# Minibinder mutations against a DUF4867 family protein from Pediococcus acidilactici

Target sequence: MKSAGMLFGGMALSAGQCVGHCDAFSAIEFHQGSEVNITFSDVIMVLGKRRDLRNYEFHAVDDVQIFYIPQGTVFEMFSDTLHYSPIEVTLAGFKAVVVVLNGTNESLPSSFKTHNPMLVKKNKFQLAHATRTDKVKAGILPGVKGPLVQVRPIQD

Starting binder: MRLLLALKQPGGRFVFLFRARLPDGSVWIFVVNIKRRSDDETDDEVERRARRKAEEADRELRREQ

This is the structural model for those sequences.
């Protein structure tokens, strides 16, 4: 609590486990404020630049940076960084702890009005690749354009 | 197929990332987790084994298209 508060300048924070499977950069998102990750498995992160968002579309998939991040790493993604779920490097999936400003990812009140169609939850601005039909049916804009970046783990 | 990363880990383990681009433009990244077979095997030899595994996976994906 206190050490996390010092990292975010005294703001209230939420910390949660992020555990699962992900094998593609099939959506992008950003938050206001940093997101800190603590890895408990090796992961791949695919990171884009928020400045490459134009008119609620992202066409710069060829310009993303791909990072392999060992377990036990603490890293910070700034608000100008587009990211998605950690990507698994083994078939067992990924495990991380995610720390964000308190309230991030909570449901928006039904009375909340916004002109930004990327806003899908409190402090979550997301676009999907059209191949994510589940996300598109849920109302997330299919604004990630171009080829899909996919990851396949190969074990010895 | 392009090598993006070679990472040496404790215990004689390695991680290699290889990138392949399919004809439809999609990008595949093969993550090869591999261990040195013996103290005699050089880092270059481990990489060659990893590359062969990634090339096999690439061929499998292309056959399925």
């Amino acid at each position: 609590m206190k050490s996390a508060g010092m990292l975010f300048g005294g703001m209230a924070l939420s910390a949660g486990q992020c555990v699962g499977h992900c094998d593609a950069f099939s959506a992008i998102e950003f938050h206001q404020g940093s997101e800190v990750n603590i890895t408990f498995s090796d992961v791949i992160m695919v990171l884009g630049k928020r400045r490459d968002l134009r008119n609620y579309e992202f066409h710069a998939v060829d310009d993303v940076q791909i990072f392999y991040i060992p377990q036990g790493t603490v890293f910070e993604m700034f608000s100008d960084t587009l990211h998605y779920s950690p990507i698994e490097v083994t078939l067992a999936g990924f495990k991380a702890v995610v720390v964000v400003l308190n309230g991030t990812n909570e449901s928006l009140p039904s009375s909340f009005k916004t002109h930004n169609p990327m806003l899908v939850k409190k402090n979550k601005f997301q676009l999907a690749h059209a191949t994510r039909t589940d996300k598109v049916k849920a109302g997330i804009l299919p604004g990630v354009k171009g080829p899909l970046v996919q990851v396949r783990p190969i074990q010895d | 197929m392009r090598l993006l990363l070679a990472l040496k880990q404790p215990g004689g383990r390695f991680v290699f990332l290889f990138r392949a681009r399919l004809p439809d433009g999609s990008v595949w990244i093969f993550v090869v987790n591999i261990k040195r077979r013996s103290d005699d095997e050089t880092d270059d030899e481990v990489e060659r084994r990893a590359r062969r595994k990634a090339e096999e996976a690439d061929r499998e994906l292309r056959r399925e298209q």

All structures and effects on binding are computed predictions, best read as plausible estimates rather than measurements.

## Strand 3 and the helix

Trial 1 tests V31I/K53E. Val31, in binder strand 3, packs against target Val89 and pairs its backbone with target Arg152 and Ile154. Lys53, in the binder helix, lies against Ile154 and forms a salt bridge with target Asp156. The pair seems, in the prediction, to hurt binding greatly. No reliable complex emerges. Glu53 would put a negative charge beside Asp156, and Ile31 may crowd its site.

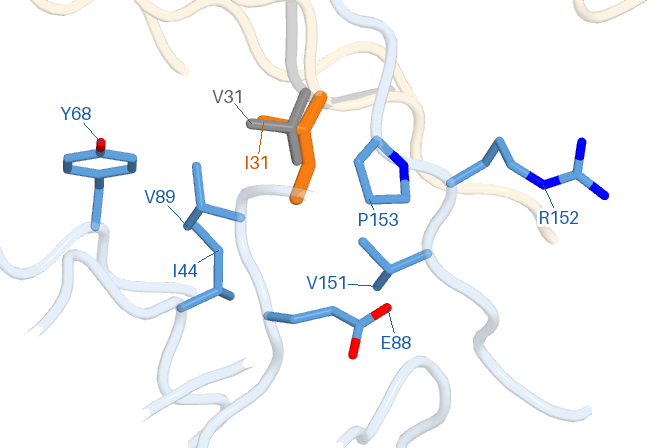
V31I near target Ile44, Tyr68 and Val89, with the old side chain gray, the new one orange and target residues blue. Only one of the repeated predictions is pictured each time, with dashes for its possible hydrogen bonds; a bond that most other predictions lack is treated as absent in the text.

Trial 2 makes V27F/K35S/R49Q/A57G. Val27 pairs its backbone with target Leu148 and Gln150, and the Lys35 backbone bonds to target Asp156. In the helix, Arg49 grazes Asp156, and Ala57 grazes target Arg152 and Ile154. The predicted hold is looser than the parent's. Phe27 reaches target Val149 but loses the Leu148 pairing, and Ser35 loses the Asp156 bond. Fraying at both ends of the strand may be responsible.

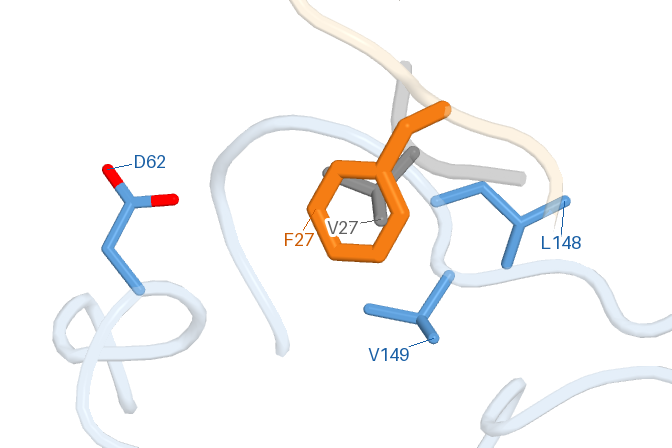
V27F beside target Asp62, Leu148 and Val149.

## Strand 1 and position 30

Trial 3 introduces Q9Y/F30N. Gln9, in strand 1, hydrogen-bonds to target Asp42, while Phe30 rests on target Arg152 and Ile154. Predicted binding is weaker. Tyr9 gives up the Asp42 bond. Asn30 bonds to Arg152 and still meets Ile154, but probably covers less nonpolar surface than the ring.

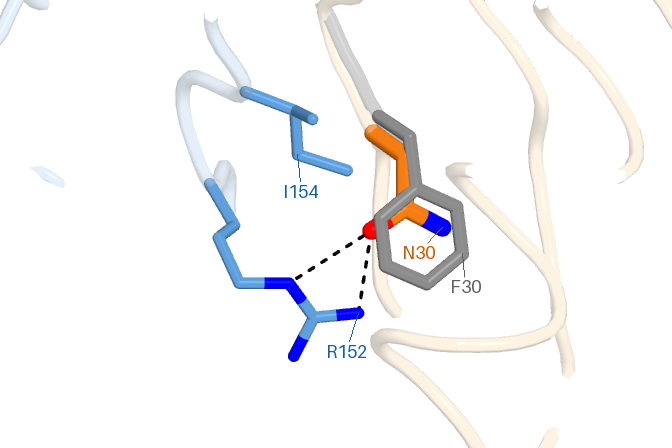
F30N beside target Arg152 and Ile154.

Trial 4 combines L5H/V15F/K53R/E60K. Leu5 and Val15, in strands 1 and 2, both contact target Tyr68; Lys53 pairs with target Asp156, and Glu60 with target Arg152. The set appears to hurt modelled binding. Phe15 retains Tyr68 and Arg53 retains the salt bridge, but His5 and Lys60 make no lasting contact. Lost packing on Tyr68 and the charge reversal near Arg152 are plausible costs.

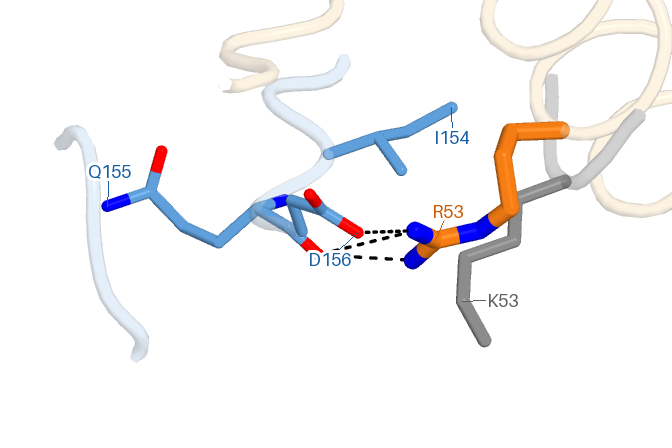
K53R beside target Ile154, Gln155 and Asp156.

Trial 5 makes F30R alone, replacing the ring on target Arg152 and Ile154. The computed hold is far looser, and no dependable pose is found. Arginine probably fails here because it trades an aromatic face for a positive charge next to Arg152.

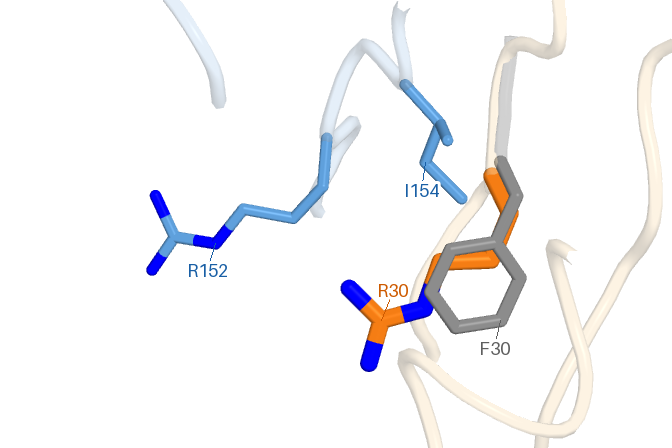
F30R beside target Arg152 and Ile154.

Trial 6 makes L7H, at a strand 1 residue that packs against target Tyr68. Predicted binding is stronger, and this design becomes the parent. His7 also packs against Tyr68. Its flat, polar ring may suit the tyrosine better, though the contacts alone do not explain the gain.

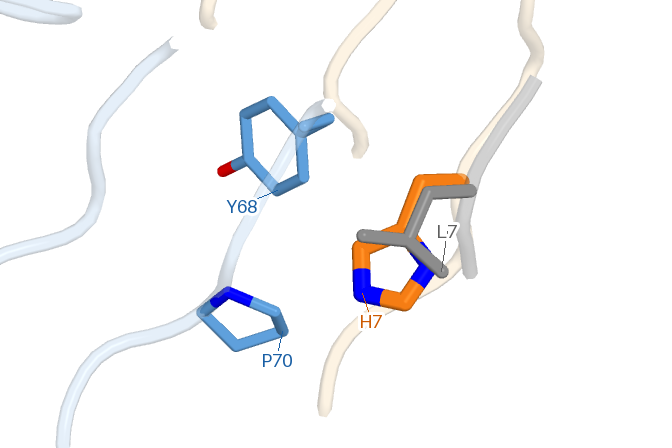
L7H beside target Tyr68 and Pro70.

## The paired strand and its neighbors

Trial 7 tests V27W. In this parent, Val27 touches target Val61 and pairs with target Leu148 and Gln150. The mutation seems to harm predicted binding severely. Trp27 keeps these contacts and adds target Val149, while binder Lys53 loses its packing on Ile154. The bulky indole may shift the binder's seating, so added contact need not mean a better fit.

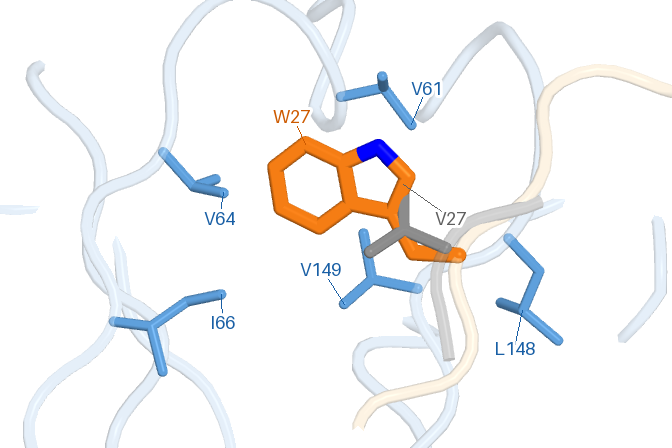
V27W among target Val61, Ile66, Leu148 and Val149.

Trial 8 makes V27I/K53A/A57Q/L61M. Besides Val27 on target Val61 and Lys53 on target Ile154 and Asp156, it alters Ala57 and Leu61, helix residues that skim target Arg152. The modelled hold loosens. Gln57 packs on Ile154, Met61 on Arg152, and binder Arg49 takes over the bridge to Asp156. These gains apparently fail to offset losing the lysine and position 27's pairing with target Leu148.

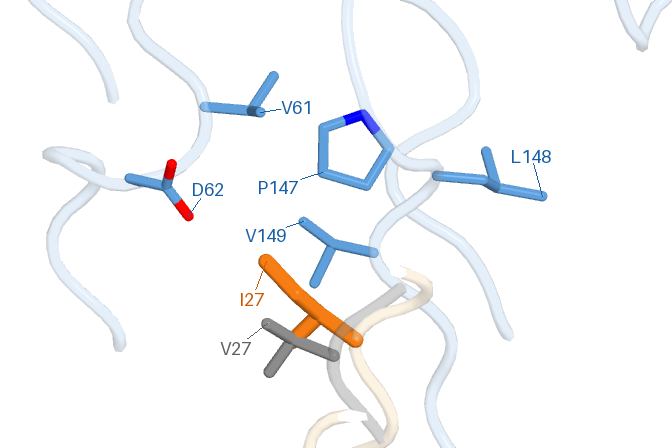
V27I near target Val61, Leu148 and Val149.

Trial 9 applies V27F/V31D/I34R/K35H along strand 3. Val27 and Val31 pair with the target strand and touch target Val61 and Val89, respectively; Ile34 and Lys35 meet target Asp156. Predicted binding is much weaker, with no trustworthy pose. Burying Asp31 among nonpolar residues is a likely penalty, although no mutation is isolated.

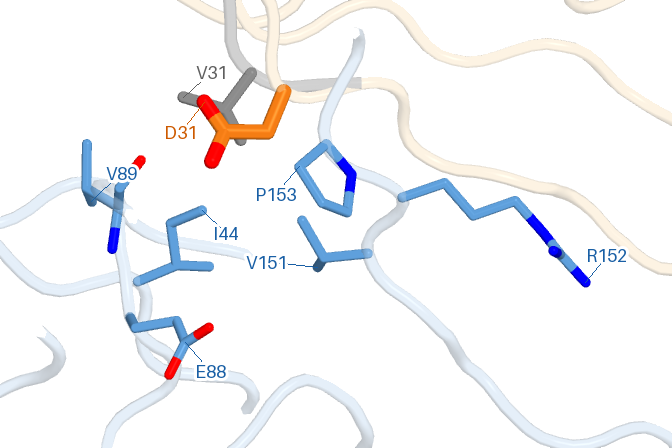
V31D near target Ile44, Val89 and Pro153.

Trial 10 tests Q9K/I29V. Gln9 bonds to target Asp42, and Ile29 packs against target Ile66 and Val151 while pairing with Gln150 and Arg152. The pair appears to help computed binding and is carried forward. Lys9 forms a salt bridge with Asp42, and binder Arg49 gains one with target Asp156. Val29 keeps the backbone pairing but sheds the packing. Better charge matching, a closer fit of the strand, or both could account for the gain.

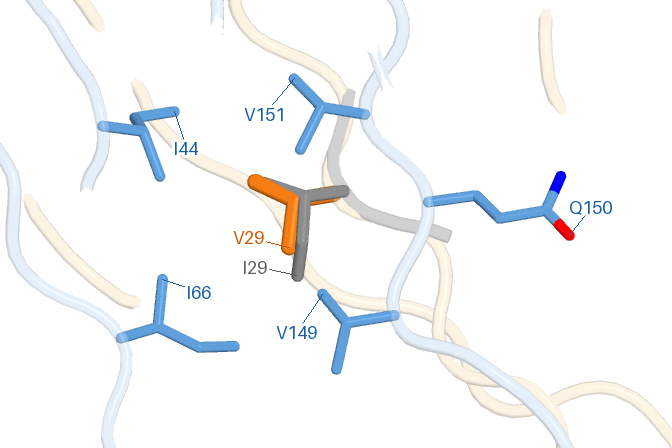
I29V near target Ile44, Ile66 and Val151.

Trial 11 makes W28E/F30R. Trp28 lies over target Gln150 and Arg152, and Phe30 over Arg152 and Ile154. The predicted hold is much looser. Glu28 only brushes Gln150, and Arg30 sits close to the like-charged Arg152. Given trial 5, F30R could be sufficient cause.

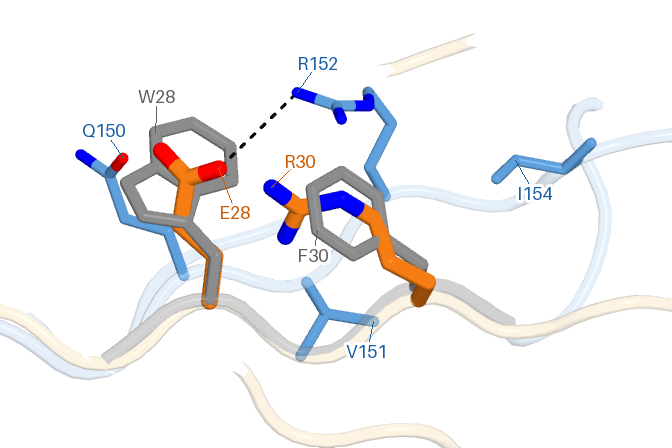
F30R and W28E beside target Gln150, Arg152 and Ile154.

Trial 12 introduces I34F/K35H, where Ile34 packs against target Asp156 and the Lys35 backbone bonds to it. Predicted binding is about the same, and the parent is retained. Phe34 adds target Gln155 and His35 keeps the backbone bond, but binder Lys53 lets go of Asp156. The gain and loss may cancel.

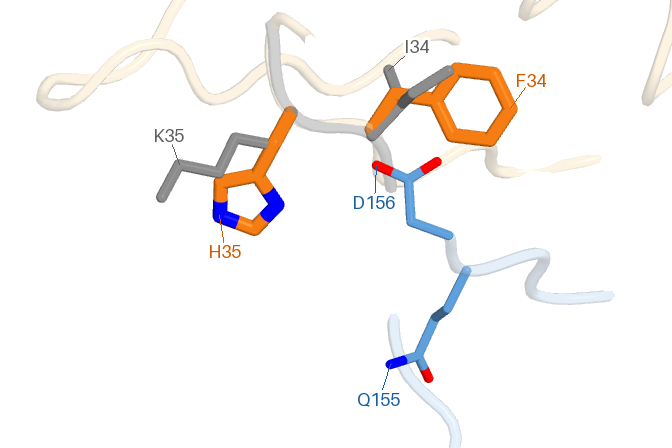
I34F and K35H beside target Gln155 and Asp156.

Trial 13 combines D24Y/S26I/W28S/A57I. Asp24, in the loop before strand 3, and Ser26 graze target Pro147. Trp28 covers target Gln150 and Arg152, and Ala57 lightly meets target Ile154. The set seems to hurt modelled binding badly. Ile26 packs on Gln150, Ser28 bonds to Arg152 and Ile57 packs on Ile154, while Tyr24 finds no steady partner. Binder Leu17 leaves target Tyr68, hinting that the sheet has shifted.

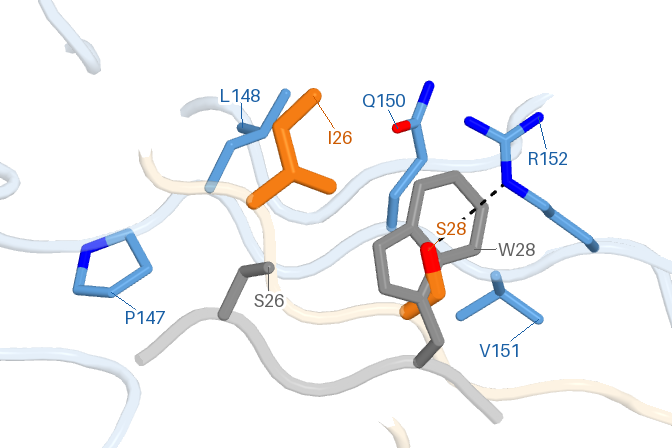
W28S and S26I along target Pro147 to Arg152.

Trial 14 makes K9Y/R21L/V27T/K53N. Lys9 and Lys53 bridge to target Asp42 and Asp156. Arg21, in strand 2, skims target Val61 and Asp62, and Val27 packs against target Val61 and Val149. The computed hold is far looser. Tyr9 bonds to Asp42 and target Tyr68, but both lysine bridges vanish, Leu21 makes no lasting contact, and Thr27 keeps only its backbone pairing. Removing positive charge near these aspartates probably contributes.

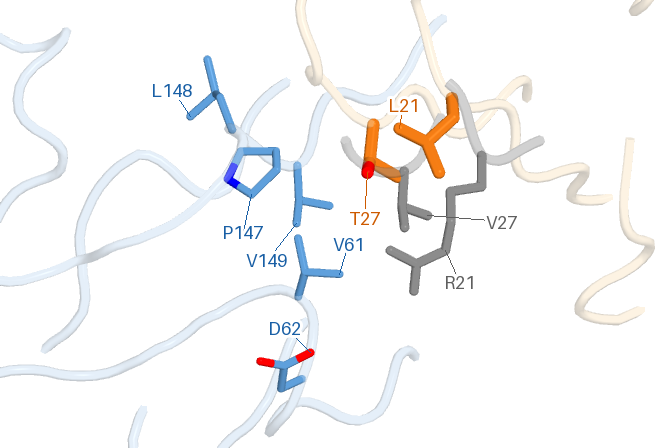
V27T and R21L near target Val61, Asp62 and Val149.

## Position 31 and the approach to strand 3

Trial 15 tests F16V/W28E/V31A/E47I. Phe16, in strand 2, and Glu47, in the helix, have no stable target contact. Trp28 covers target Gln150 and Arg152, and Val31 touches target Val89. Predicted binding is stronger, and this design becomes the parent. Glu28, here with Phe30 intact, bonds to Gln150 and forms a salt bridge with Arg152. Ala31 keeps its backbone pairing, while binder Val15 now reaches Val89 and binder Val29 reaches target Val151. Val16 and Ile47 stay clear of the target. The new charge pair and a closer approach allowed by alanine are both plausible, but cannot be separated.

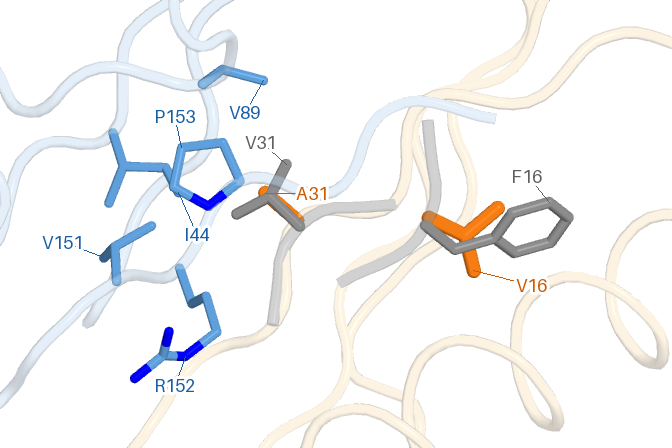
V31A and F16V, with target Ile44, Val89, Val151 and Pro153.

Trial 16 makes L5A/G25A/A31F/R49K. Leu5 contacts target Tyr68, Gly25 grazes target Val61 and Pro147, Ala31 pairs with the target strand, and Arg49 bridges to target Asp156. The set appears very damaging to predicted binding. Ala5 and Lys49 lose their contacts. Phe31 packs against target Ile44, Tyr68, Val89 and Pro153, but binder Val15 loses Val89 and binder Val27 loses its Leu148 pairing. The ring may wedge the two proteins apart.

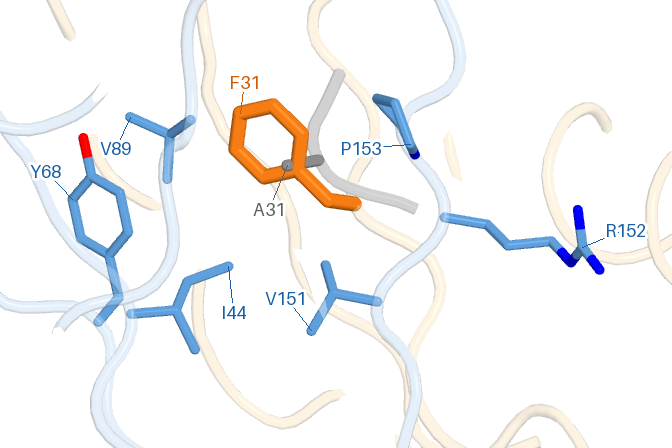
A31F among target Ile44, Tyr68, Val89 and Pro153.

Trial 17 introduces H7L/G25Y. His7 by now packs against both target Tyr68 and Pro70, and Gly25 lies lightly against target Val61 and Pro147. The modelled hold loosens sharply. Leu7 retains only Tyr68, Tyr25 makes only glancing contact, and binder Glu28 loses target Gln150. Reversing the mutation of trial 6 probably costs something, and glycine may be needed for the turn into strand 3.

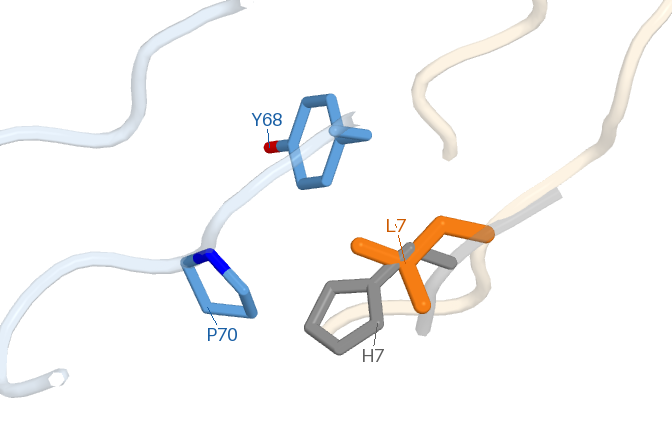
H7L beside target Tyr68 and Pro70.

Trial 18 tests D24Y/S26K. Both old residues graze target Pro147, and Ser26 also skims target Val61, Leu148 and Gln150. Predicted binding is far weaker. Tyr24 again finds no steady partner. Lys26 bonds to Gln150 while binder Glu28 loses that bond, suggesting competition, but the contacts explain the size of the drop poorly.

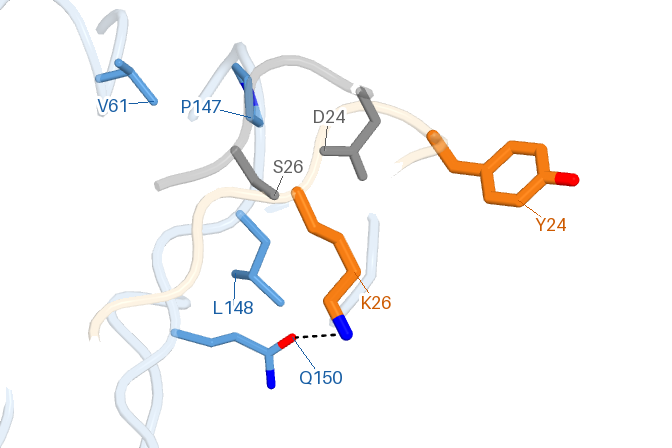
S26K and D24Y near target Pro147, Leu148 and Gln150.

Trial 19 makes R21W/A31Y. In this parent Arg21 forms a salt bridge with target Asp62, and Ala31 pairs with target Arg152 and Ile154. The pair seems to hurt computed binding greatly. Trp21 trades the bridge for packing on target Val61 and Pro147. Tyr31 fills the same site as Phe31, and binder Val15 again loses target Val89. Crowding and the lost charge pair are both likely costs.

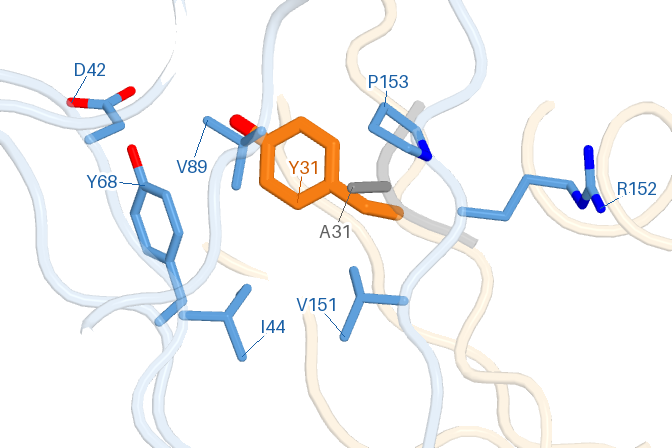
A31Y among target Ile44, Tyr68, Val89 and Pro153.

## What the target favors

The best design comes from trial 15 and carries L7H/Q9K/F16V/W28E/I29V/V31A/E47I. It is predicted to bind far better than the starting binder, with a confidently modelled interface.

Its sequence: MRLLLAHKKPGGRFVVLFRARLPDGSVEVFAVNIKRRSDDETDDEVIRRARRKAEEADRELRREQ

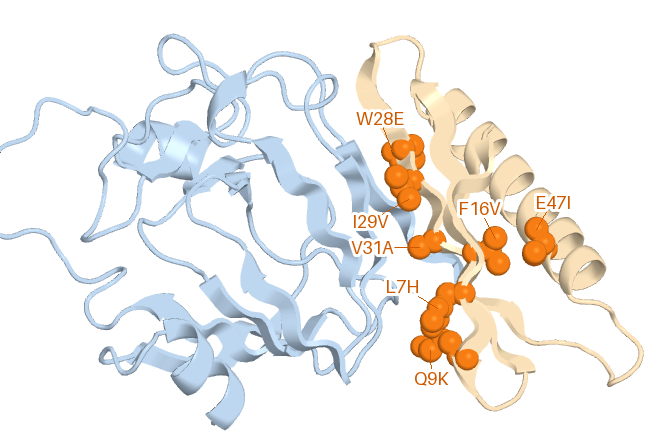
The whole final complex, with the target pale blue, the binder pale orange and side chains that differ from the start as orange spheres.

The predictions favor a binder strand, residues 27 to 33, that pairs its backbone with target Leu148 to Asp156. Compact nonpolar side chains suit its inward face: Val27, Val29 and Ala31. The other face favors an aromatic Phe30 over target Arg152 and Ile154, with Glu28 nearby to meet the arginine's charge.

Around this strand, binder Leu5, His7, Val15 and Leu17 cover target Tyr68, with histidine preferred to leucine at position 7. Basic residues answer the target's aspartates: Lys9 for Asp42, Arg21 for Asp62, and Arg49 and Lys53 for Asp156. Binder positions 34 and 35 appear more tolerant.

The predictions argue most directly against tryptophan at binder position 27 and arginine at 30. Evidence from combined mutations also disfavors large or charged residues at 31, bulkier residues at 24 to 26, and removal of the basic side chains.